Varying a minibinder against a bacterial cupin

A proline, its rigid ring set in a loop just beyond a histidine and a cysteine, marks this site on a bacterial Cupin 2 conserved barrel domain-containing protein. The binder is a helical miniprotein of 68 residues. All structures and binding outcomes here come from computation, not measurement.

Target sequence: MQITRIFTGEDGQSHFEELEIPSTDLGPPRGEISSSVTSTSSFFRTTHTEGDDDVYDYHCAPQRQFVIHLSGSVEIEIGDGTTRRFGVGDILLADDTTGQGHISRGVETPRRQVFIVVPPDLDLESWRK

Starting binder sequence: SQEEVMAEARRLARAYYRLRREYAGSRRAREEFYRRKGTDQALFARVERILARHGIPEEYLYDVFFPV

Predicted complex (target, then binder):
Amino acid sequence: MQITRIFTGEDGQSHFEELEIPSTDLGPPRGEISSSVTSTSSFFRTTHTEGDDDVYDYHCAPQRQFVIHLSGSVEIEIGDGTTRRFGVGDILLADDTTGQGHISRGVETPRRQVFIVVPPDLDLESWRK
Amino acid sequence: SQEEVMAEARRLARAYYRLRREYAGSRRAREEFYRRKGTDQALFARVERILARHGIPEEYLYDVFFPV
């Protein structure tokens, strides 16, 4: 299962990396399923903001959490000006809980999202490519 | 009241982020800010404890902080 992680590097800046949650091929018709990921809570959000009002200046992720769009999309900017877009079908692990953080800009608004909070001690070693 | 606690939590976070923006000019300045004023994570933990102490449901953390 391919995901994008945003995390705090040694330079105190956010960076993107691609990870893969290990998966088991169950064969047709069942397909592939990931290894289980422990979660603690989930939140569903509609932003209720449109256009230029759906912009949040530099902030960190408040907790280690998956962010999945059910509708709409966001553009995330990191400290060096690099931007990435996340919309329906994309899986983001928001993990830049320290440092400068990132800017969020709604692109397709309003956004409907689910946040899946993971334990602070989630081990990503097996997800690295 | 919950309203009063939330107003105070928002005030604390707003003050923190306003001050953090003033140190945005360089990595050294930002590192000094975190050393003096704490990290975003430390602020989040402080607000989380305040809400828990007053029995305020966890989802109200997202009234104070931007998730993404």
């Amino acid at each position: 299962m391919q995901i994008t992680r945003i995390f705090t590097g040694e330079d105190g800046q956010s960076h993107f990396e691609e990870l893969e949650i290990p998966s088991t091929d169950l064969g047709p018709p069942r397909g592939e399923i990931s290894s289980s990921v422990t979660s603690t809570s989930s939140f569903f959000r509609t932003t209720h903001t449109e256009g230029d009002d759906d912009v949040y200046d530099y902030h960190c992720a408040p907790q280690r959490q998956f962010v999945i769009h059910l509708s709409g999309s966001v553009e995330i900017e990191i400290g060096d000006g690099t931007t990435r877009r996340f919309g329906v079908g994309d899986i983001l692990l928001a993990d830049d809980t320290t440092g400068q953080g990132h800017i969020s800009r709604g692109v397709e608004t309003p956004r409907r999202q689910v946040f899946i909070v993971v334990p602070p001690d989630l081990d990503l070693e097996s997800w690295r490519k | 009241s919950q309203e009063e606690v939330m107003a105070e939590a928002r005030r604390l976070a707003r003050a923190y982020y306003r001050l953090r923006r003033e140190y945005a000019g360089s990595r050294r300045a930002r590192e000094e800010f975190y050393r003096r004023k704490g990290t975003d994570q430390a602020l989040f933990a402080r607000v989380e404890r305040i809400l828990a102490r007053h029995g305020i449901p966890e989802e109200y953390l997202y009234d104070v902080f931007f998730p993404v």

What do R20I and F66T do to the starting binder? They bring a predicted loss. Helix 1 trades a positive charge for a hydrophobic branch, and the C-terminal loop trades an aromatic ring for a small polar group. Neither the start nor this candidate can be placed reliably on the target, so contacts offer no explanation.

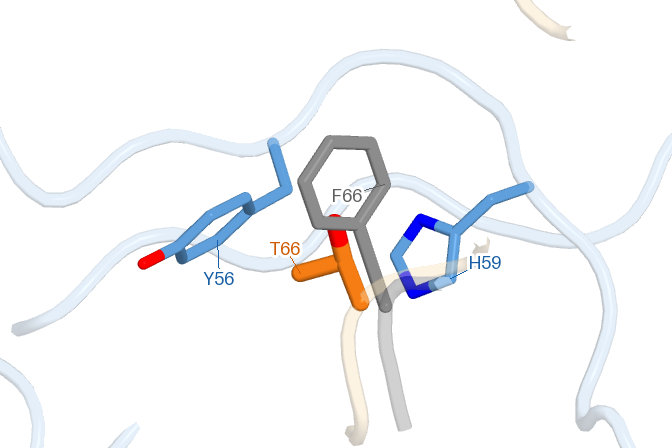
Binder mutation F66T, with the old side chain in gray, the new one in orange, and target residues Y56 and H59 in blue. The close-ups each come from a single predicted structure, whose polar contacts are dashed; the text counts only contacts that most of the models share.

How does the start respond to R20Y, Y34F and F66I? The combination is computed to be unfavorable. It removes a charge from helix 1, a hydroxyl from helix 2 and a ring from the loop, but the binding geometry is too uncertain to suggest a cause.

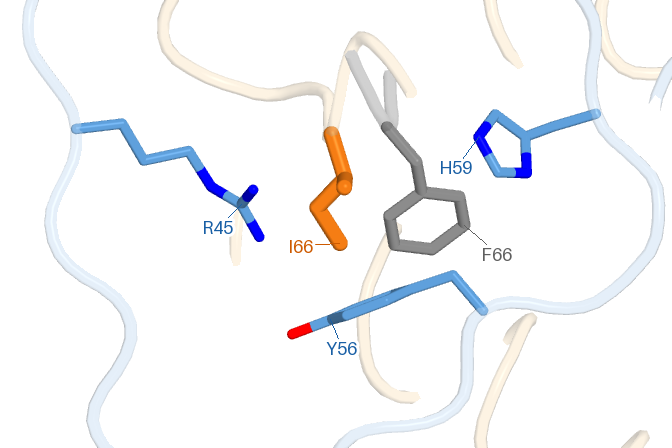
Binder mutation F66I beside target residues R45, Y56 and H59.

What about F44R alone? This too is a predicted loss, leaving the start as the running best. A flexible, charged side chain replaces a hydrophobic ring in helix 3, again with no dependable complex to interpret.

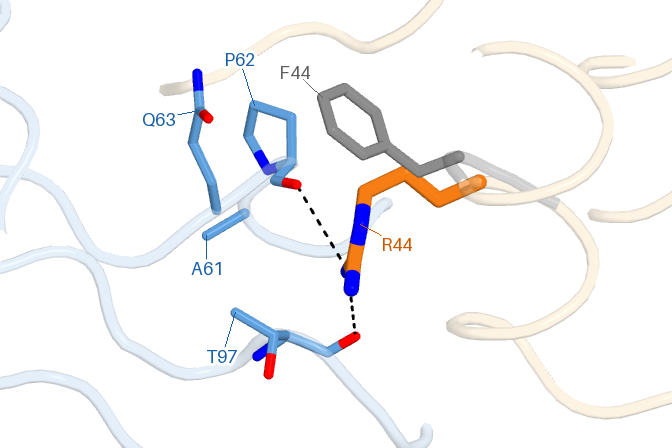
Binder mutation F44R with target residues A61, P62, Q63 and T97.

What happens with F66P? The result is a large predicted gain, and this candidate becomes the running best. The binder now has a well-defined placement, with its P66 resting against target Y56 and H59. Proline restricts the backbone and packs well against aromatic rings. Phenylalanine also offers a hydrophobic surface, so the advantage probably lies in shaping the loop.

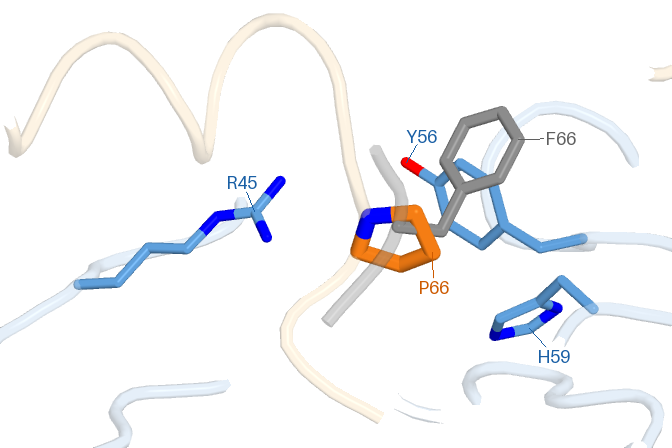
Binder mutation F66P near target residues R45, Y56 and H59.

With P66 in place, how do F44S and Y62H fare? They are computed to be strongly unfavorable, and the placement becomes uncertain. In the running best, binder F44 lies against target P62 and Q63. Binder Y62, in helix 4, touches target F43, Q65 and F115 and hydrogen-bonds to Q63 and Q65. Smaller, more polar residues plausibly cover this surface poorly, though the two effects cannot be separated.

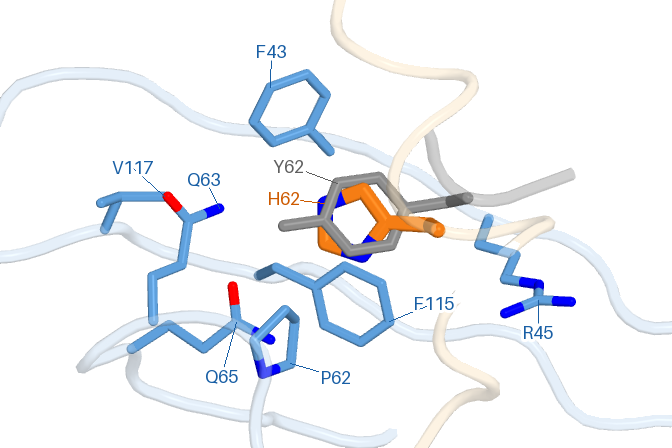
Binder mutation Y62H among target residues including F43, Q63, Q65 and F115.

What follows from Y17H, R30H and Y34S? A large predicted loss follows, with no reliable complex. Beforehand, binder Y17 leans on target H59, while binder R30 and Y34 hydrogen-bond to target Q100 and the G99 backbone, respectively. The shorter replacements may fail to reach these partners, but no single mutation can be blamed.

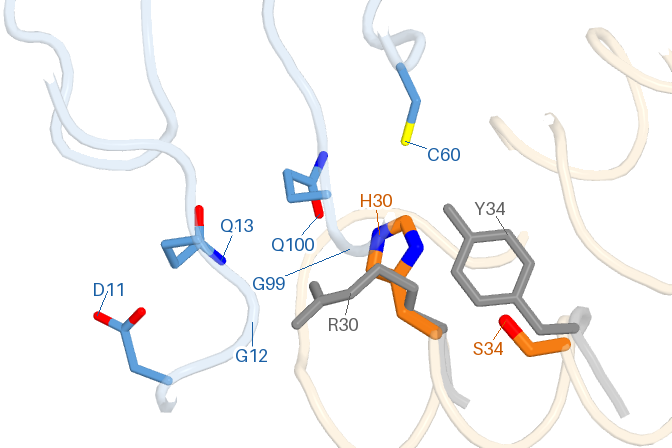
Binder mutations R30H and Y34S, overlaid on the earlier pose, with target residues including Q13, G99 and Q100.

How does the pairing of F44D and E58Y turn out? It is computed to be highly unfavorable, and the binder has no clear position. Aspartate puts a charge where binder F44 covered target P62 and Q63, while tyrosine adds bulk in helix 4 where binder E58 met target F43. Either could disturb the fit.

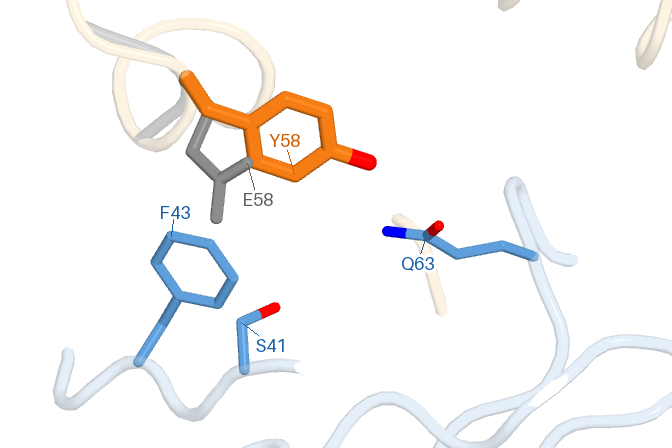
Binder mutation E58Y, overlaid on the earlier pose, with target residues S41, F43 and Q63.

What does Y34E do by itself? It produces a large predicted loss. Binder Y34 sits against target G99 and hydrogen-bonds to its backbone, whereas the glutamate candidate cannot be positioned with confidence. Beyond removing those contacts, the mutation introduces a negative charge, which may be unwelcome near the backbone carbonyls of this target loop.

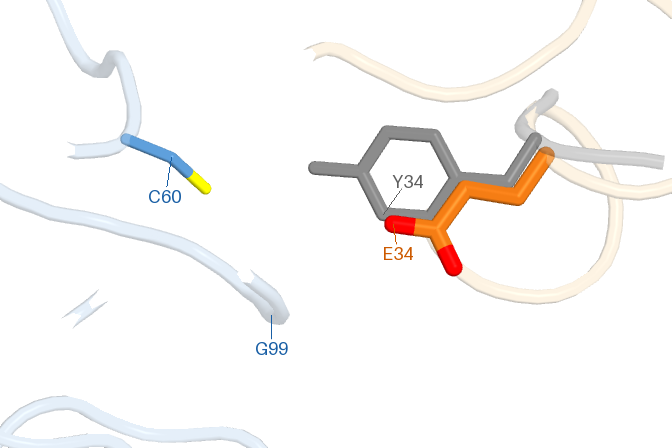
Binder mutation Y34E, overlaid on the earlier pose, with target residues C60 and G99.

What comes of reversing a charge with E48R? Predicted binding is essentially unchanged, so the mutation is not kept. Binder E48, in helix 3, has no consistent partner, while arginine hydrogen-bonds to the backbone of target P62. Other shifts may offset this, since binder R20 loses its hydrogen bond to the target Y58 backbone and binder R30 loses its bond to target Q100.

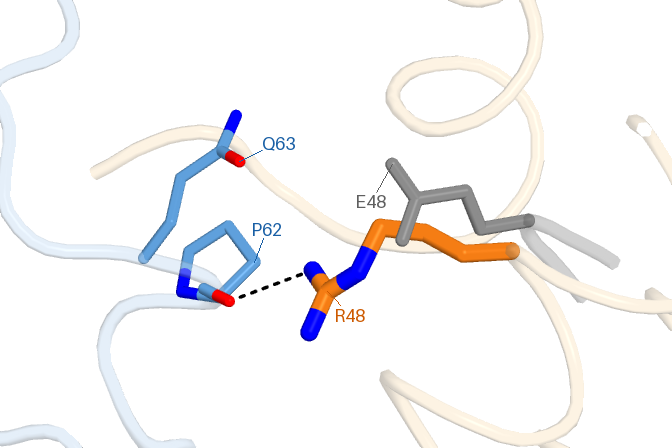
Binder mutation E48R next to target residues P62 and Q63.

Where do Y17R, Y34R and Y62F lead? They lead to a large predicted loss and an uncertain placement. Three binder tyrosines change at once: Y17 on target H59, Y34 on target G99, and Y62 beside target Q63 and Q65. Phenylalanine keeps the ring at position 62 but lacks the hydroxyl for hydrogen bonding to those glutamines. That is a plausible cost, although it is not isolated here.

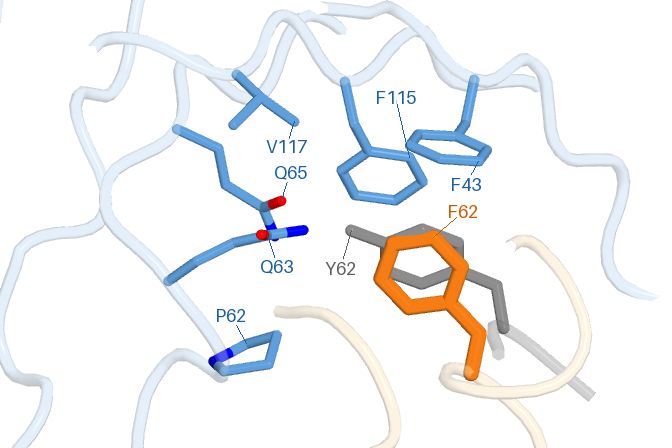
Binder mutation Y62F with target residues including F43, Q63, Q65 and F115.

What if R20K, Y34R and E48R come together? They give a predicted gain, and all three join P66 in the running best. Binder K20 keeps arginine's hydrogen bonds to the backbone of target G99 and Q100, drops the one to Y58, and settles against Q100. Binder R34 gives up tyrosine's hold on target G99 without finding a lasting partner, and binder R48 only grazes target Q63.

Meanwhile, binder R21 gains packing against target D57 and Y58. The source of the gain is unresolved, but the tyrosine at binder position 34 is evidently dispensable in this setting.

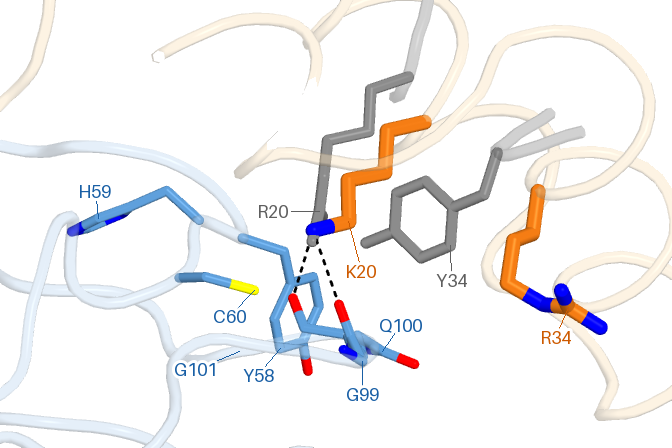
Binder mutations R20K and Y34R with target residues including Y58, G99 and Q100.

What is the effect of L61F and V68Y? The pair is computed to be favorable, and both are carried forward. In helix 4, binder L61 makes no persistent contact, whereas F61 reaches target P62. At the binder's C-terminus, Y68 retains valine's packing against target V67 and F115, extends it to V74 and S104, and hydrogen-bonds to R111. Its backbone now bonds to target H102 instead of H59 and S104, and binder R48 gains a hydrogen bond to target Q63. Both larger rings probably fill space left open before, though their shares of the gain are unknown.

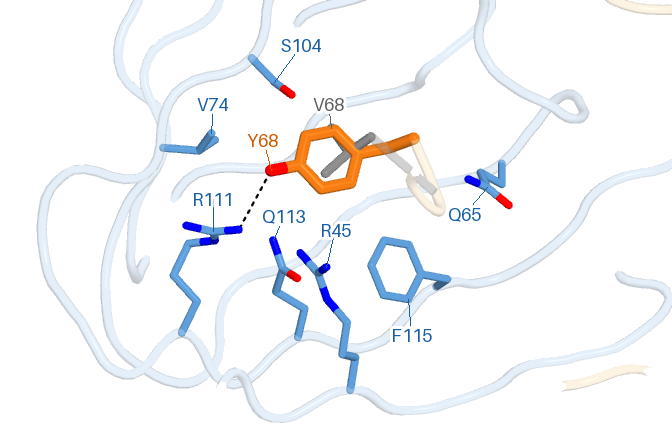
Binder mutation V68Y among target residues including V74, S104, R111 and F115.

How do R21H, D40M and P67L compare with this running best? They are computed to be very unfavorable, leaving no trustworthy complex. Before the change, binder R21 forms a salt bridge with target D57, and binder D40 hydrogen-bonds to the target C60 backbone. Binder P67 nestles against target F43, R45 and F115, with a backbone hydrogen bond to Q65. Histidine is shorter than arginine and mostly neutral, methionine lacks the carboxylate, and leucine frees the loop, so any of the three could contribute.

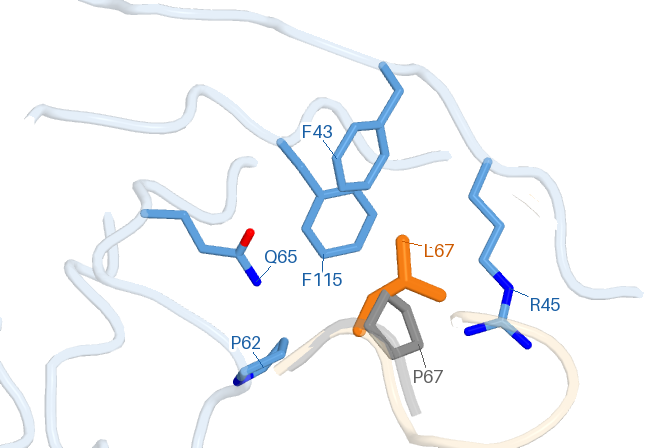
Binder mutation P67L with target residues F43, R45, P62, Q65 and F115.

And K20G with R30E? The predicted loss is large. Glycine forfeits lysine's hydrogen bonds to the backbone of target G99 and Q100, and may also loosen helix 1. Binder position 30 only brushes the target either way, but glutamate brings a negative charge near target D11. Binder D40 and Q41 also lose hydrogen bonds to the target backbone from C60 to P62, suggesting that the disturbance spreads beyond the mutated sites.

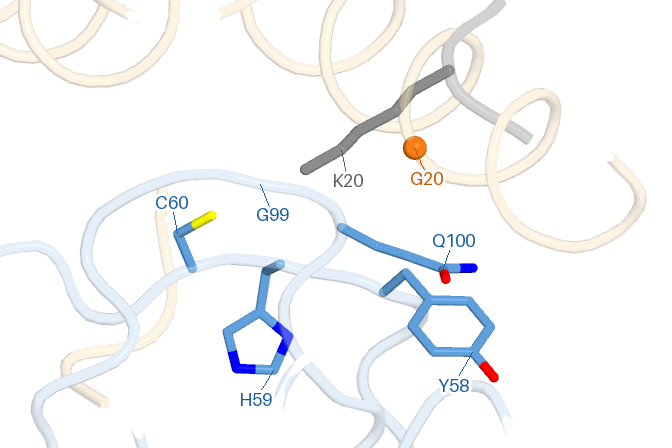
Binder mutation K20G near target residues Y58, H59, C60, G99 and Q100.

What results from K20R, R30Q and F61Y? This candidate is computed to be unfavorable. Binder R20 regains its hydrogen bond to the target Y58 backbone, and binder Q30 bonds to target Q13, which arginine only skimmed. However, binder Y61 loses phenylalanine's contact with target P62, and binder Q41 lets go of the target A61 and P62 backbone. The new polar contacts may not make up for a poorer fit around that proline, though the mutations cannot be judged separately.

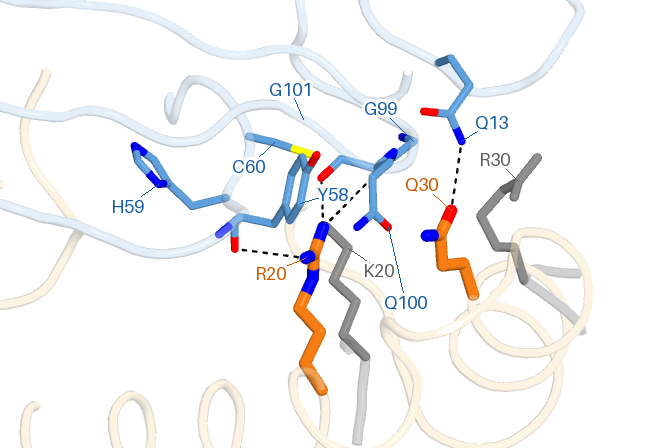
Binder mutations K20R and R30Q with target residues including Q13, Y58, G99 and Q100.

How does Y68H fare alone? It brings a predicted loss, so tyrosine stays. Binder H68 still touches target V67 and forms hydrogen bonds to H59, H102 and, through its backbone, Q113. It gives up tyrosine's packing against target V74, S104 and F115 and the bond to R111. Nearby, binder P66 parts from target H59. The smaller, more polar ring seems less suited to these largely hydrophobic strand residues.

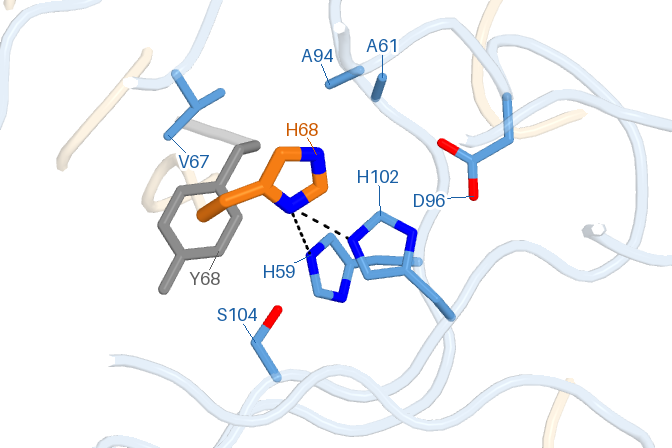
Binder mutation Y68H among target residues including H59, V67, H102 and S104.

The best design overall carries R20K, Y34R, E48R, L61F, F66P and V68Y. It shows a large predicted gain over the start and a confidently modelled interface.

Final binder sequence: SQEEVMAEARRLARAYYRLKREYAGSRRAREEFRRRKGTDQALFARVRRILARHGIPEEYFYDVFPPY

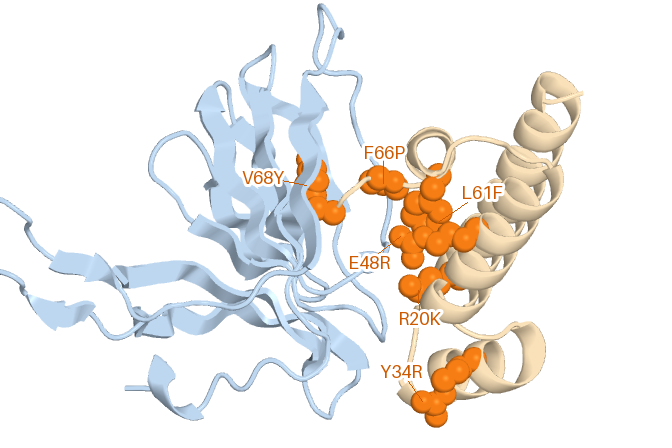
The whole final complex, with the target in pale blue, the binder in pale orange, and side chains that differ from the start as orange spheres.

For this target, the predictions favor a proline-stiffened binder tail ending in a large aromatic residue: P66 against target Y56 and H59, P67 against F43, R45 and F115, and Y68 reaching V67, V74 and R111. Positions 66 and 68 have the clearest support, from single mutations. Around target P62, the predictions favor nonpolar rings at binder positions 44 and 61, with binder Y62 hydrogen-bonding to target Q63. Polar binder side chains hold the target's loops: K20 at G99 and Q100, R21 at D57, and D40 and Q41 along the backbone from C60 to P62. Binder Y17 adds a ring against target H59.

The predictions argue against glutamate at binder position 34, histidine at 68, and charged or small polar residues at 44. More tentatively, since the evidence comes from combined mutations, they disfavor glycine at 20 and replacing Y17, Y62 or P67. An added hydrogen bond does not by itself ensure a predicted gain, especially when packing is lost along the way.